User: How does this minibinder sit on its target, the bacterial NADPH-dependent 7-cyano-7-deazaguanine reductase?

Target: MKTNHPETYDGRQDHIPSLKTPEIESFTNVYEGKDYTIDFTVPEFTAVCPKTGLPDFGVIYVSYVPTKRCIELKSFKEYILSYRNVGVFHEFLVNKIMEDLIAAIDPKYLKVIGDYNARGGIKTVVTREYNKI

Starting binder: GGTIRVTFIWLFSLNRKGEYNENNPPTIVIDVPVDELDEYLARYDEIFEEVRRRLEEIDRELNQ

Folding the sequences together gives this model.
Amino acid sequence: MKTNHPETYDGRQDHIPSLKTPEIESFTNVYEGKDYTIDFTVPEFTAVCPKTGLPDFGVIYVSYVPTKRCIELKSFKEYILSYRNVGVFHEFLVNKIMEDLIAAIDPKYLKVIGDYNARGGIKTVVTREYNKI
Amino acid sequence: GGTIRVTFIWLFSLNRKGEYNENNPPTIVIDVPVDELDEYLARYDEIFEEVRRRLEEIDRELNQ
């Protein structure tokens, strides 16, 4: 009899490169040329732990300085919700969100923080920052 | 290029009075270059256990 062990990394992350997520839409930044920071929070983020198969919970923080385009927040909310049944490591997810946002809006600066609930008494916070040349 | 910063915080730390050490818990930071992320994740179990062991050592030192 074959058992499923959703806890291992190697077999459960192969799907991520081909994962189809909703489009992150954008709109024109009418204040281009005047640098300002946009901060927003996605509370109650969830995805599936690739090691246990159980839900992970956390908060995603996004901070950016726009160039030509700003994030359309309803589309970004749907993009984030698309991960709720996806088995993904926290570190990979934060990196994936960063790259998808860069592709969508080409910001001057972007920071993504995954602030995950504790597992076994250890809290994990994953941070990536990006500065456009 | 780029770097992912992973911060591990030990929430079970107790001070010398047996109270949770909420203001200065044991913490380890690992900076992972994005081009090494796959290697990091392939060794996640090993890395996490080493982190846990080191956090417990730091916690024991705080109780002295």

Reply: All structures and binding effects here are computed, not measured. The binder's first strand pairs backbone to backbone with the target strand around Lys123 to Thr127. Its helix covers target Phe89, Glu91, Phe92 and Ile122. This design is our initial template.

User: Tighter or looser binding after swapping binder leucine 11 to valine and tyrosine 44 to arginine?

Reply: Tighter, by prediction, so this becomes the template. Binder Arg44 still lies against target Phe89 and adds a salt bridge to Glu91, which tyrosine cannot make. In the binder's loop, Val11 keeps the backbone bond to target Gly121 and trades Lys123 for Ala118. Either swap could be responsible.

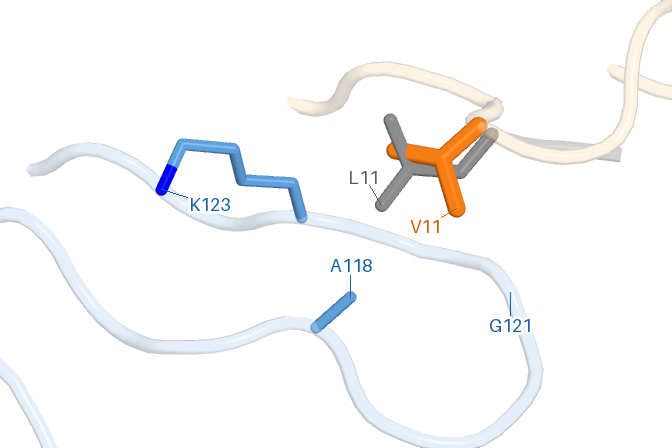
Leucine 11 to valine, with the old side chain gray, the new one orange, and target Ala118, Gly121 and Lys123 blue. These views use one predicted model apiece and draw its polar contacts as dashes; only those that persist from model to model count as bonds in the text.

User: Beneficial, detrimental or neutral: valine 11 to leucine, leucine 41 to valine, alanine 42 to glutamate and arginine 44 to tyrosine?

Reply: Detrimental, as modelled. The salt bridge to target Glu91 and the contact with Ala118 disappear, which may explain it. Binder Val41 still reaches target Phe89 and Phe92, while position 42 makes no lasting contact either way.

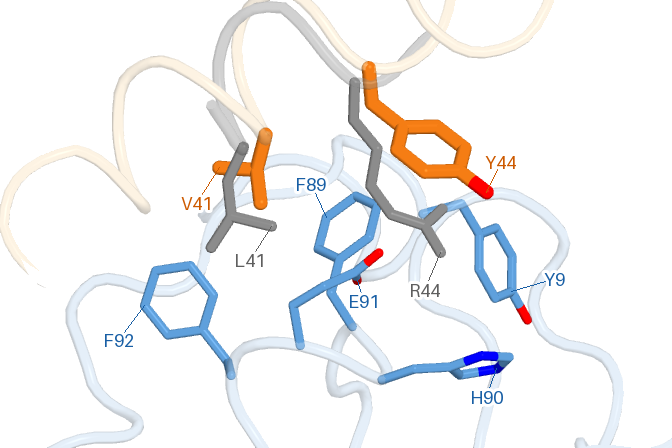
Leucine 41 to valine and arginine 44 to tyrosine, near target Phe89, Glu91 and Phe92.

User: Good or bad for binding: isoleucine 4 and phenylalanine 48 to glutamine, with valine 11 and leucine 37 to asparagine?

Reply: Predicted to be very bad, with no reliable placement of the binder. Polar amides replace hydrophobic side chains that met target Phe92, Asn95 and Ala118, plausibly undermining several patches at once.

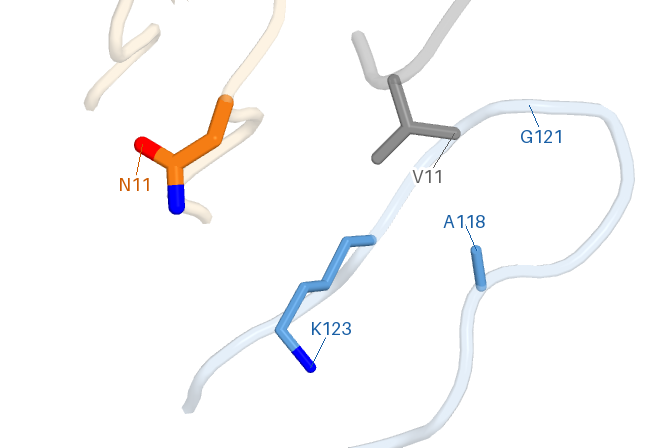
Valine 11 to asparagine, overlaid on the template's pose beside target Ala118, Gly121 and Lys123.

User: Tighter or looser after leucine 41 to phenylalanine and arginine 44 to lysine?

Reply: Looser is the prediction. On the binder's helix, Phe41 adds contact with target Glu91. Lys44 retains the salt bridge but stops packing against target Phe89 and Glu91, suggesting that arginine offers useful shape as well as charge, though the swaps are not separated.

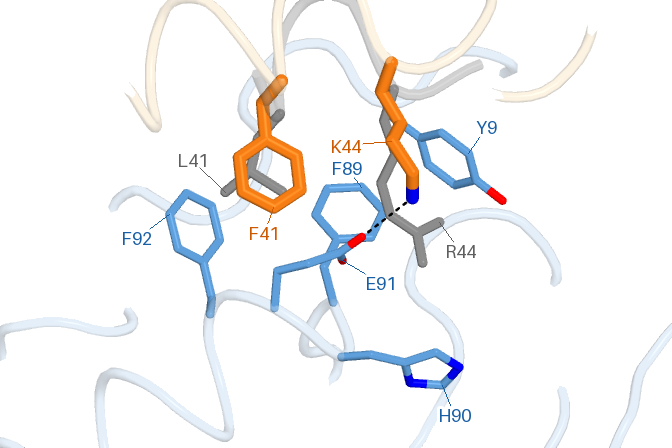
Leucine 41 to phenylalanine and arginine 44 to lysine, near target Phe89, Glu91 and Phe92.

User: Which label fits arginine 5 to leucine with leucine 55 to phenylalanine: beneficial, detrimental or neutral?

Reply: Strongly detrimental in the prediction, which leaves the pose uncertain. In the template, Arg5 pairs with target Thr127 through the backbone, and Leu55 rests on target Ile122. A bulkier ring might fit poorly there, but that is conjecture.

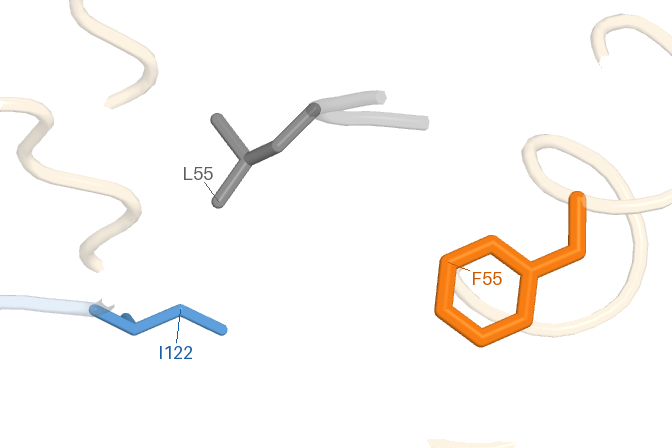
Leucine 55 to phenylalanine, overlaid on the template's pose beside target Ile122.

User: Good or bad: isoleucine 9 to tryptophan and aspartate 38 to lysine?

Reply: Very bad for predicted binding. On the binder's strand, Trp9 keeps the backbone bond to target Lys123 and adds packing there, while Lys38 on its helix grazes target Asp14. These contacts do not explain the drop.

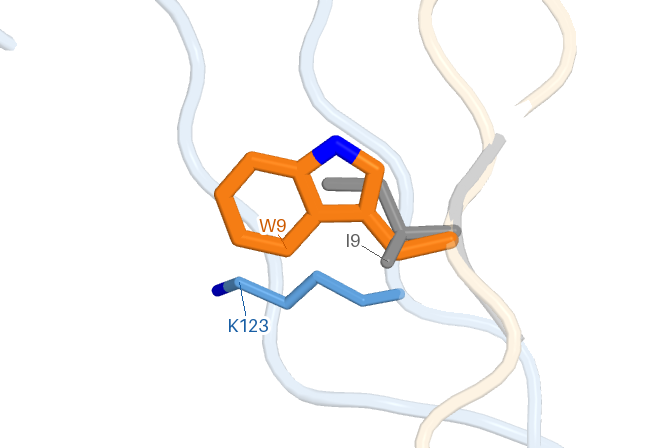
Isoleucine 9 to tryptophan, beside target Lys123.

User: Tighter or looser after phenylalanine 8 to asparagine and leucine 37 to valine?

Reply: Much looser, as computed. Binder Asn8 stays against target Ile122 and gains a hydrogen bond to Thr124. The binder's shorter Val37 keeps target Phe92 but loses Asn95. The new bond probably cannot repay the lost hydrophobic bulk.

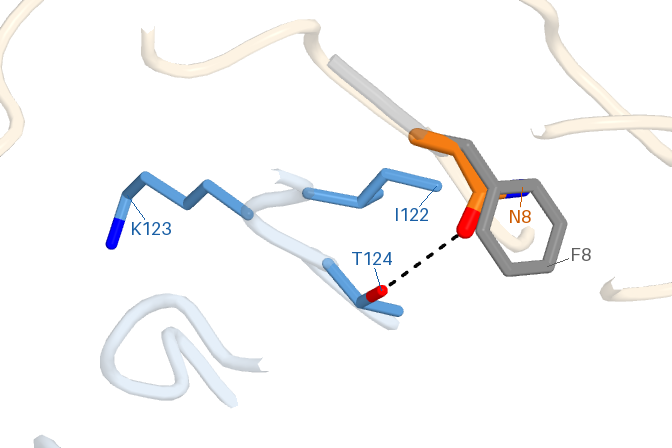
Phenylalanine 8 to asparagine, beside target Ile122, Lys123 and Thr124.

User: Beneficial, detrimental or neutral: glycine 1 to lysine and leucine 41 to tyrosine?

Reply: Expected to be detrimental. The binder's tip loses its backbone bond to target Arg128. Binder Tyr41 leaves target Phe89, meeting Glu91 and hydrogen-bonding to the Phe92 backbone, while binder Leu37 comes off Phe92. The larger ring may disturb its neighbors.

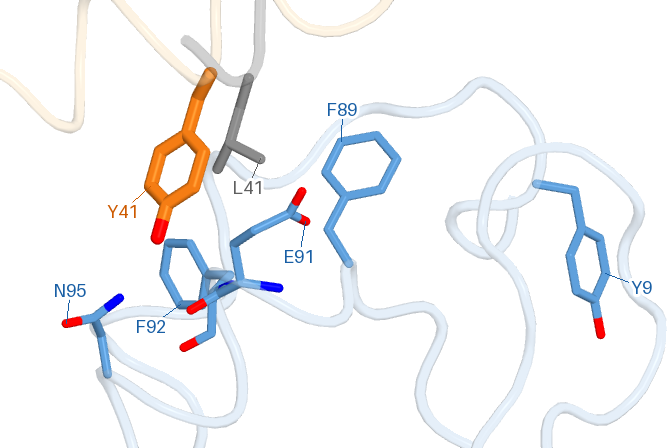
Leucine 41 to tyrosine, among target Phe89, Glu91, Phe92 and Asn95.

User: Good or bad: valine 34 and aspartate 45 both to tyrosine?

Reply: Bad, by prediction. Binder loop position 34 shifts from target Arg128 to Asn95. Binder Tyr45 lies against target Lys51 and Phe89 and bonds to the Lys51 backbone, but forfeits aspartate's salt bridge. That lysine may prefer a charged partner.

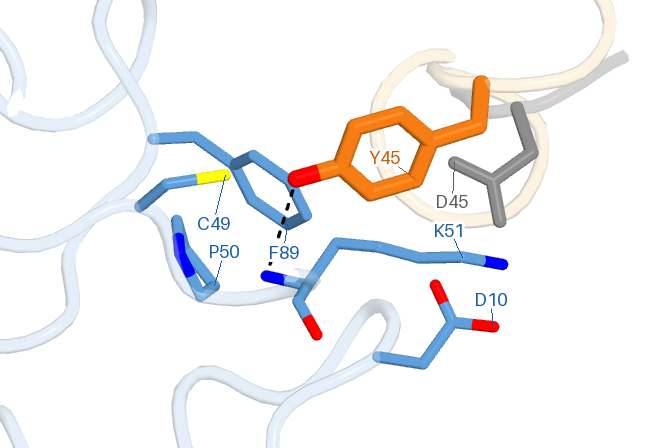
Aspartate 45 to tyrosine, near target Lys51 and Phe89.

User: Tighter or looser after threonine 3 to valine and phenylalanine 48 to tyrosine?

Reply: Tighter, as modelled, and both swaps join the template. Binder Phe48 only brushes target Glu91, whereas tyrosine, with its added hydroxyl, packs against it and forms a hydrogen bond. That seems the likelier cause, since position 3 stays peripheral, but neither swap appears alone.

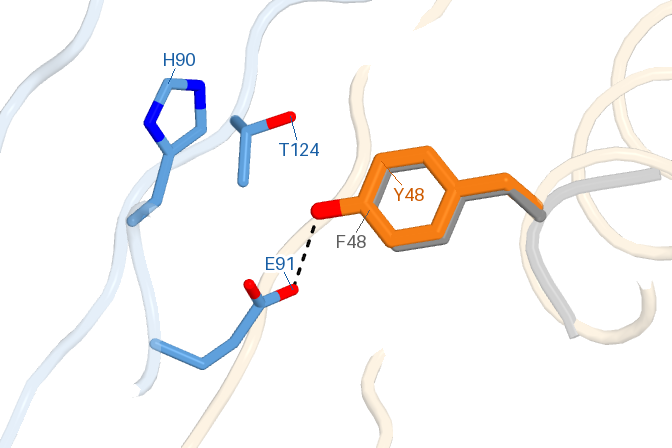
Phenylalanine 48 to tyrosine, near target His90, Glu91 and Thr124.

User: Beneficial, detrimental or neutral: tryptophan 10 to leucine, leucine 14 to lysine, isoleucine 28 to valine and asparagine 63 to glutamine?

Reply: Predicted to be beneficial, making this the template. Binder Leu10 only skims target Gly121 and Ile122, where tryptophan packs, and the other positions have no steady target partner. The contacts leave the gain unexplained.

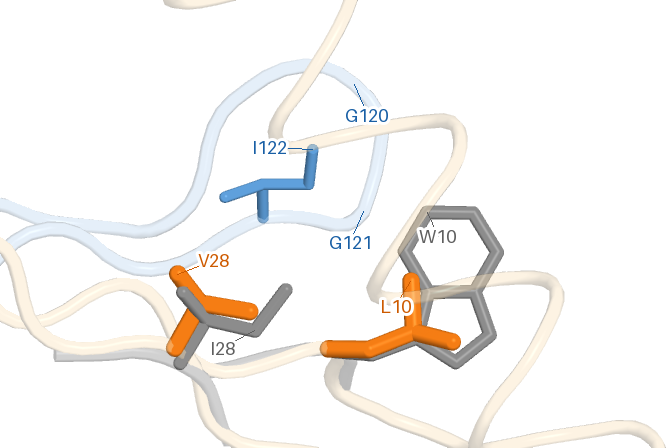
Tryptophan 10 to leucine and isoleucine 28 to valine, with target Gly120, Gly121 and Ile122.

User: Good or bad: phenylalanine 8 to isoleucine, isoleucine 9 to alanine, leucine 10 to serine and arginine 44 to glutamate?

Reply: Very bad, as computed. Binder Glu44 puts a negative charge beside target Glu91, presumably turning attraction into repulsion. The strand pairing survives, but binder Ile8 misses target Thr124, and binder Leu55 leaves target Ile122.

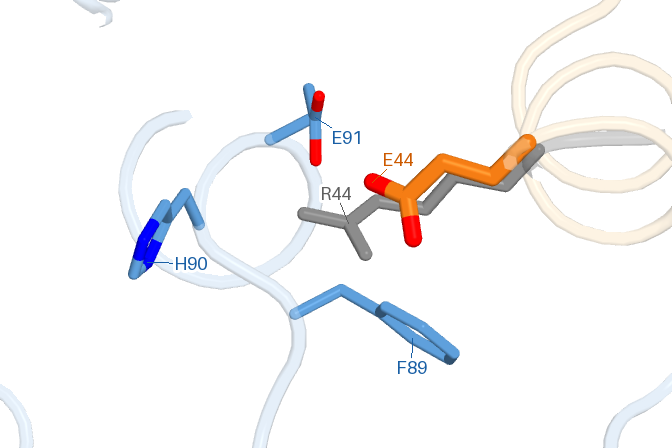
Arginine 44 to glutamate, beside target Phe89, His90 and Glu91.

User: Tighter or looser after threonine 7 to glycine and arginine 44 to tyrosine?

Reply: Looser, by prediction. Target Glu91 loses both its salt bridge and its hydrogen bond from binder Tyr48. Binder Gly7 still pairs with target Val125, though glycine's flexibility may weaken the strand.

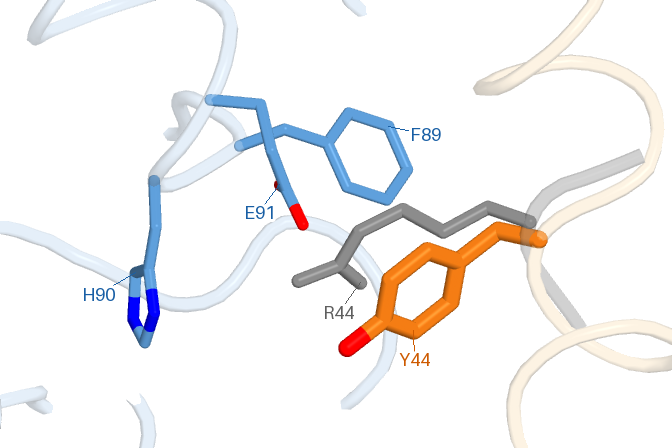
Arginine 44 to tyrosine, beside target Phe89, His90 and Glu91.

User: Beneficial, detrimental or neutral: glycine 2 to tyrosine and arginine 5 to isoleucine?

Reply: Strongly detrimental, as modelled. Binder Tyr2 gains contact with target Tyr130, and binder Ile5 keeps the backbone bond to target Thr127, so the contacts offer no clear cause. Both variants replacing Arg5 fare very poorly, but each carries another swap.

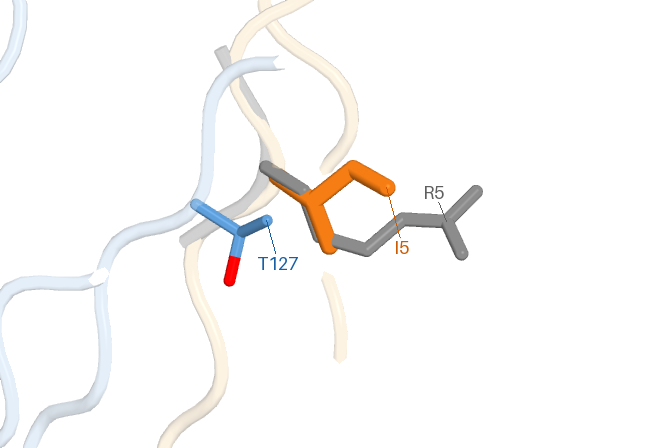
Arginine 5 to isoleucine, beside target Thr127.

User: Good or bad: threonine 7 to glutamate and leucine 10 to arginine?

Reply: Neither, by prediction, so the template stays. Binder Glu7 keeps the backbone bond to target Val125, and binder Arg10 hardly reaches target Gly121. Binder Arg52 loses its bond to the target's Gly120 backbone, suggesting that bond is dispensable here.

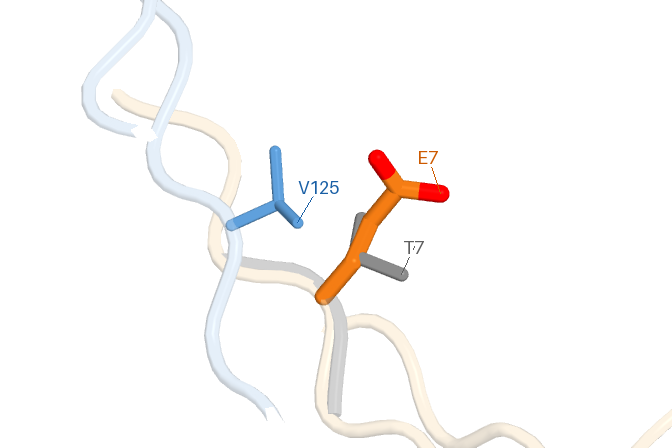
Threonine 7 to glutamate, beside target Val125.

User: Tighter or looser after phenylalanine 8 to tryptophan, valine 11 to tyrosine, leucine 37 to aspartate and arginine 52 to serine?

Reply: Much looser is the expectation. Binder Trp8 keeps its partners and Tyr11 its backbone bond, but Asp37 loses target Asn95. The binder's short Ser52 drops the bond to target Gly120 and scarcely reaches Ile122. Target Glu91 also loses its bond from binder Tyr48. These losses probably add up.

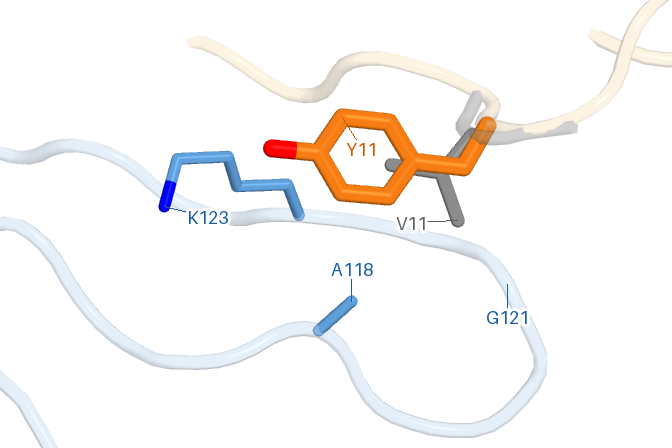
Valine 11 to tyrosine, beside target Ala118, Gly121 and Lys123.

User: Which design comes out best?

Reply: The current template, predicted to bind far better than the start. It carries Val3, Leu10, Val11, Lys14, Val28, Arg44, Tyr48 and Gln63.

Sequence: GGVIRVTFILVFSKNRKGEYNENNPPTVVIDVPVDELDEYLARRDEIYEEVRRRLEEIDRELQQ

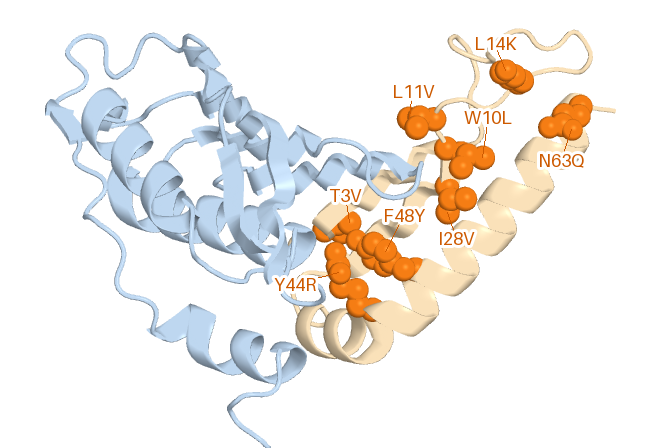
The final complex, with the target pale blue, the binder pale orange and side chains differing from the start as orange spheres.

User: What does this target want from a binder?

Reply: The predictions favor backbone pairing from binder positions 5, 7, 9 and 11 to target Thr127, Val125, Lys123 and Gly121. They favor surrounding target Glu91 with a positive charge and hydrogen-bond donors, here binder Arg44, Tyr40 and Tyr48, and offering target Lys51 an acid at binder position 45.

They also favor fitted hydrophobic side chains: binder Phe8 and Leu55 on target Ile122, binder Leu37 and Leu41 on target Phe92, and compact binder Val11 by target Ala118.

Because swaps come in groups, individual blame is uncertain. Still, the predictions argue against replacing binder Arg44, especially with an acid, making positions 8 or 37 polar, putting rings at 9, 41 or 55, or exchanging Arg5 for a hydrophobic residue.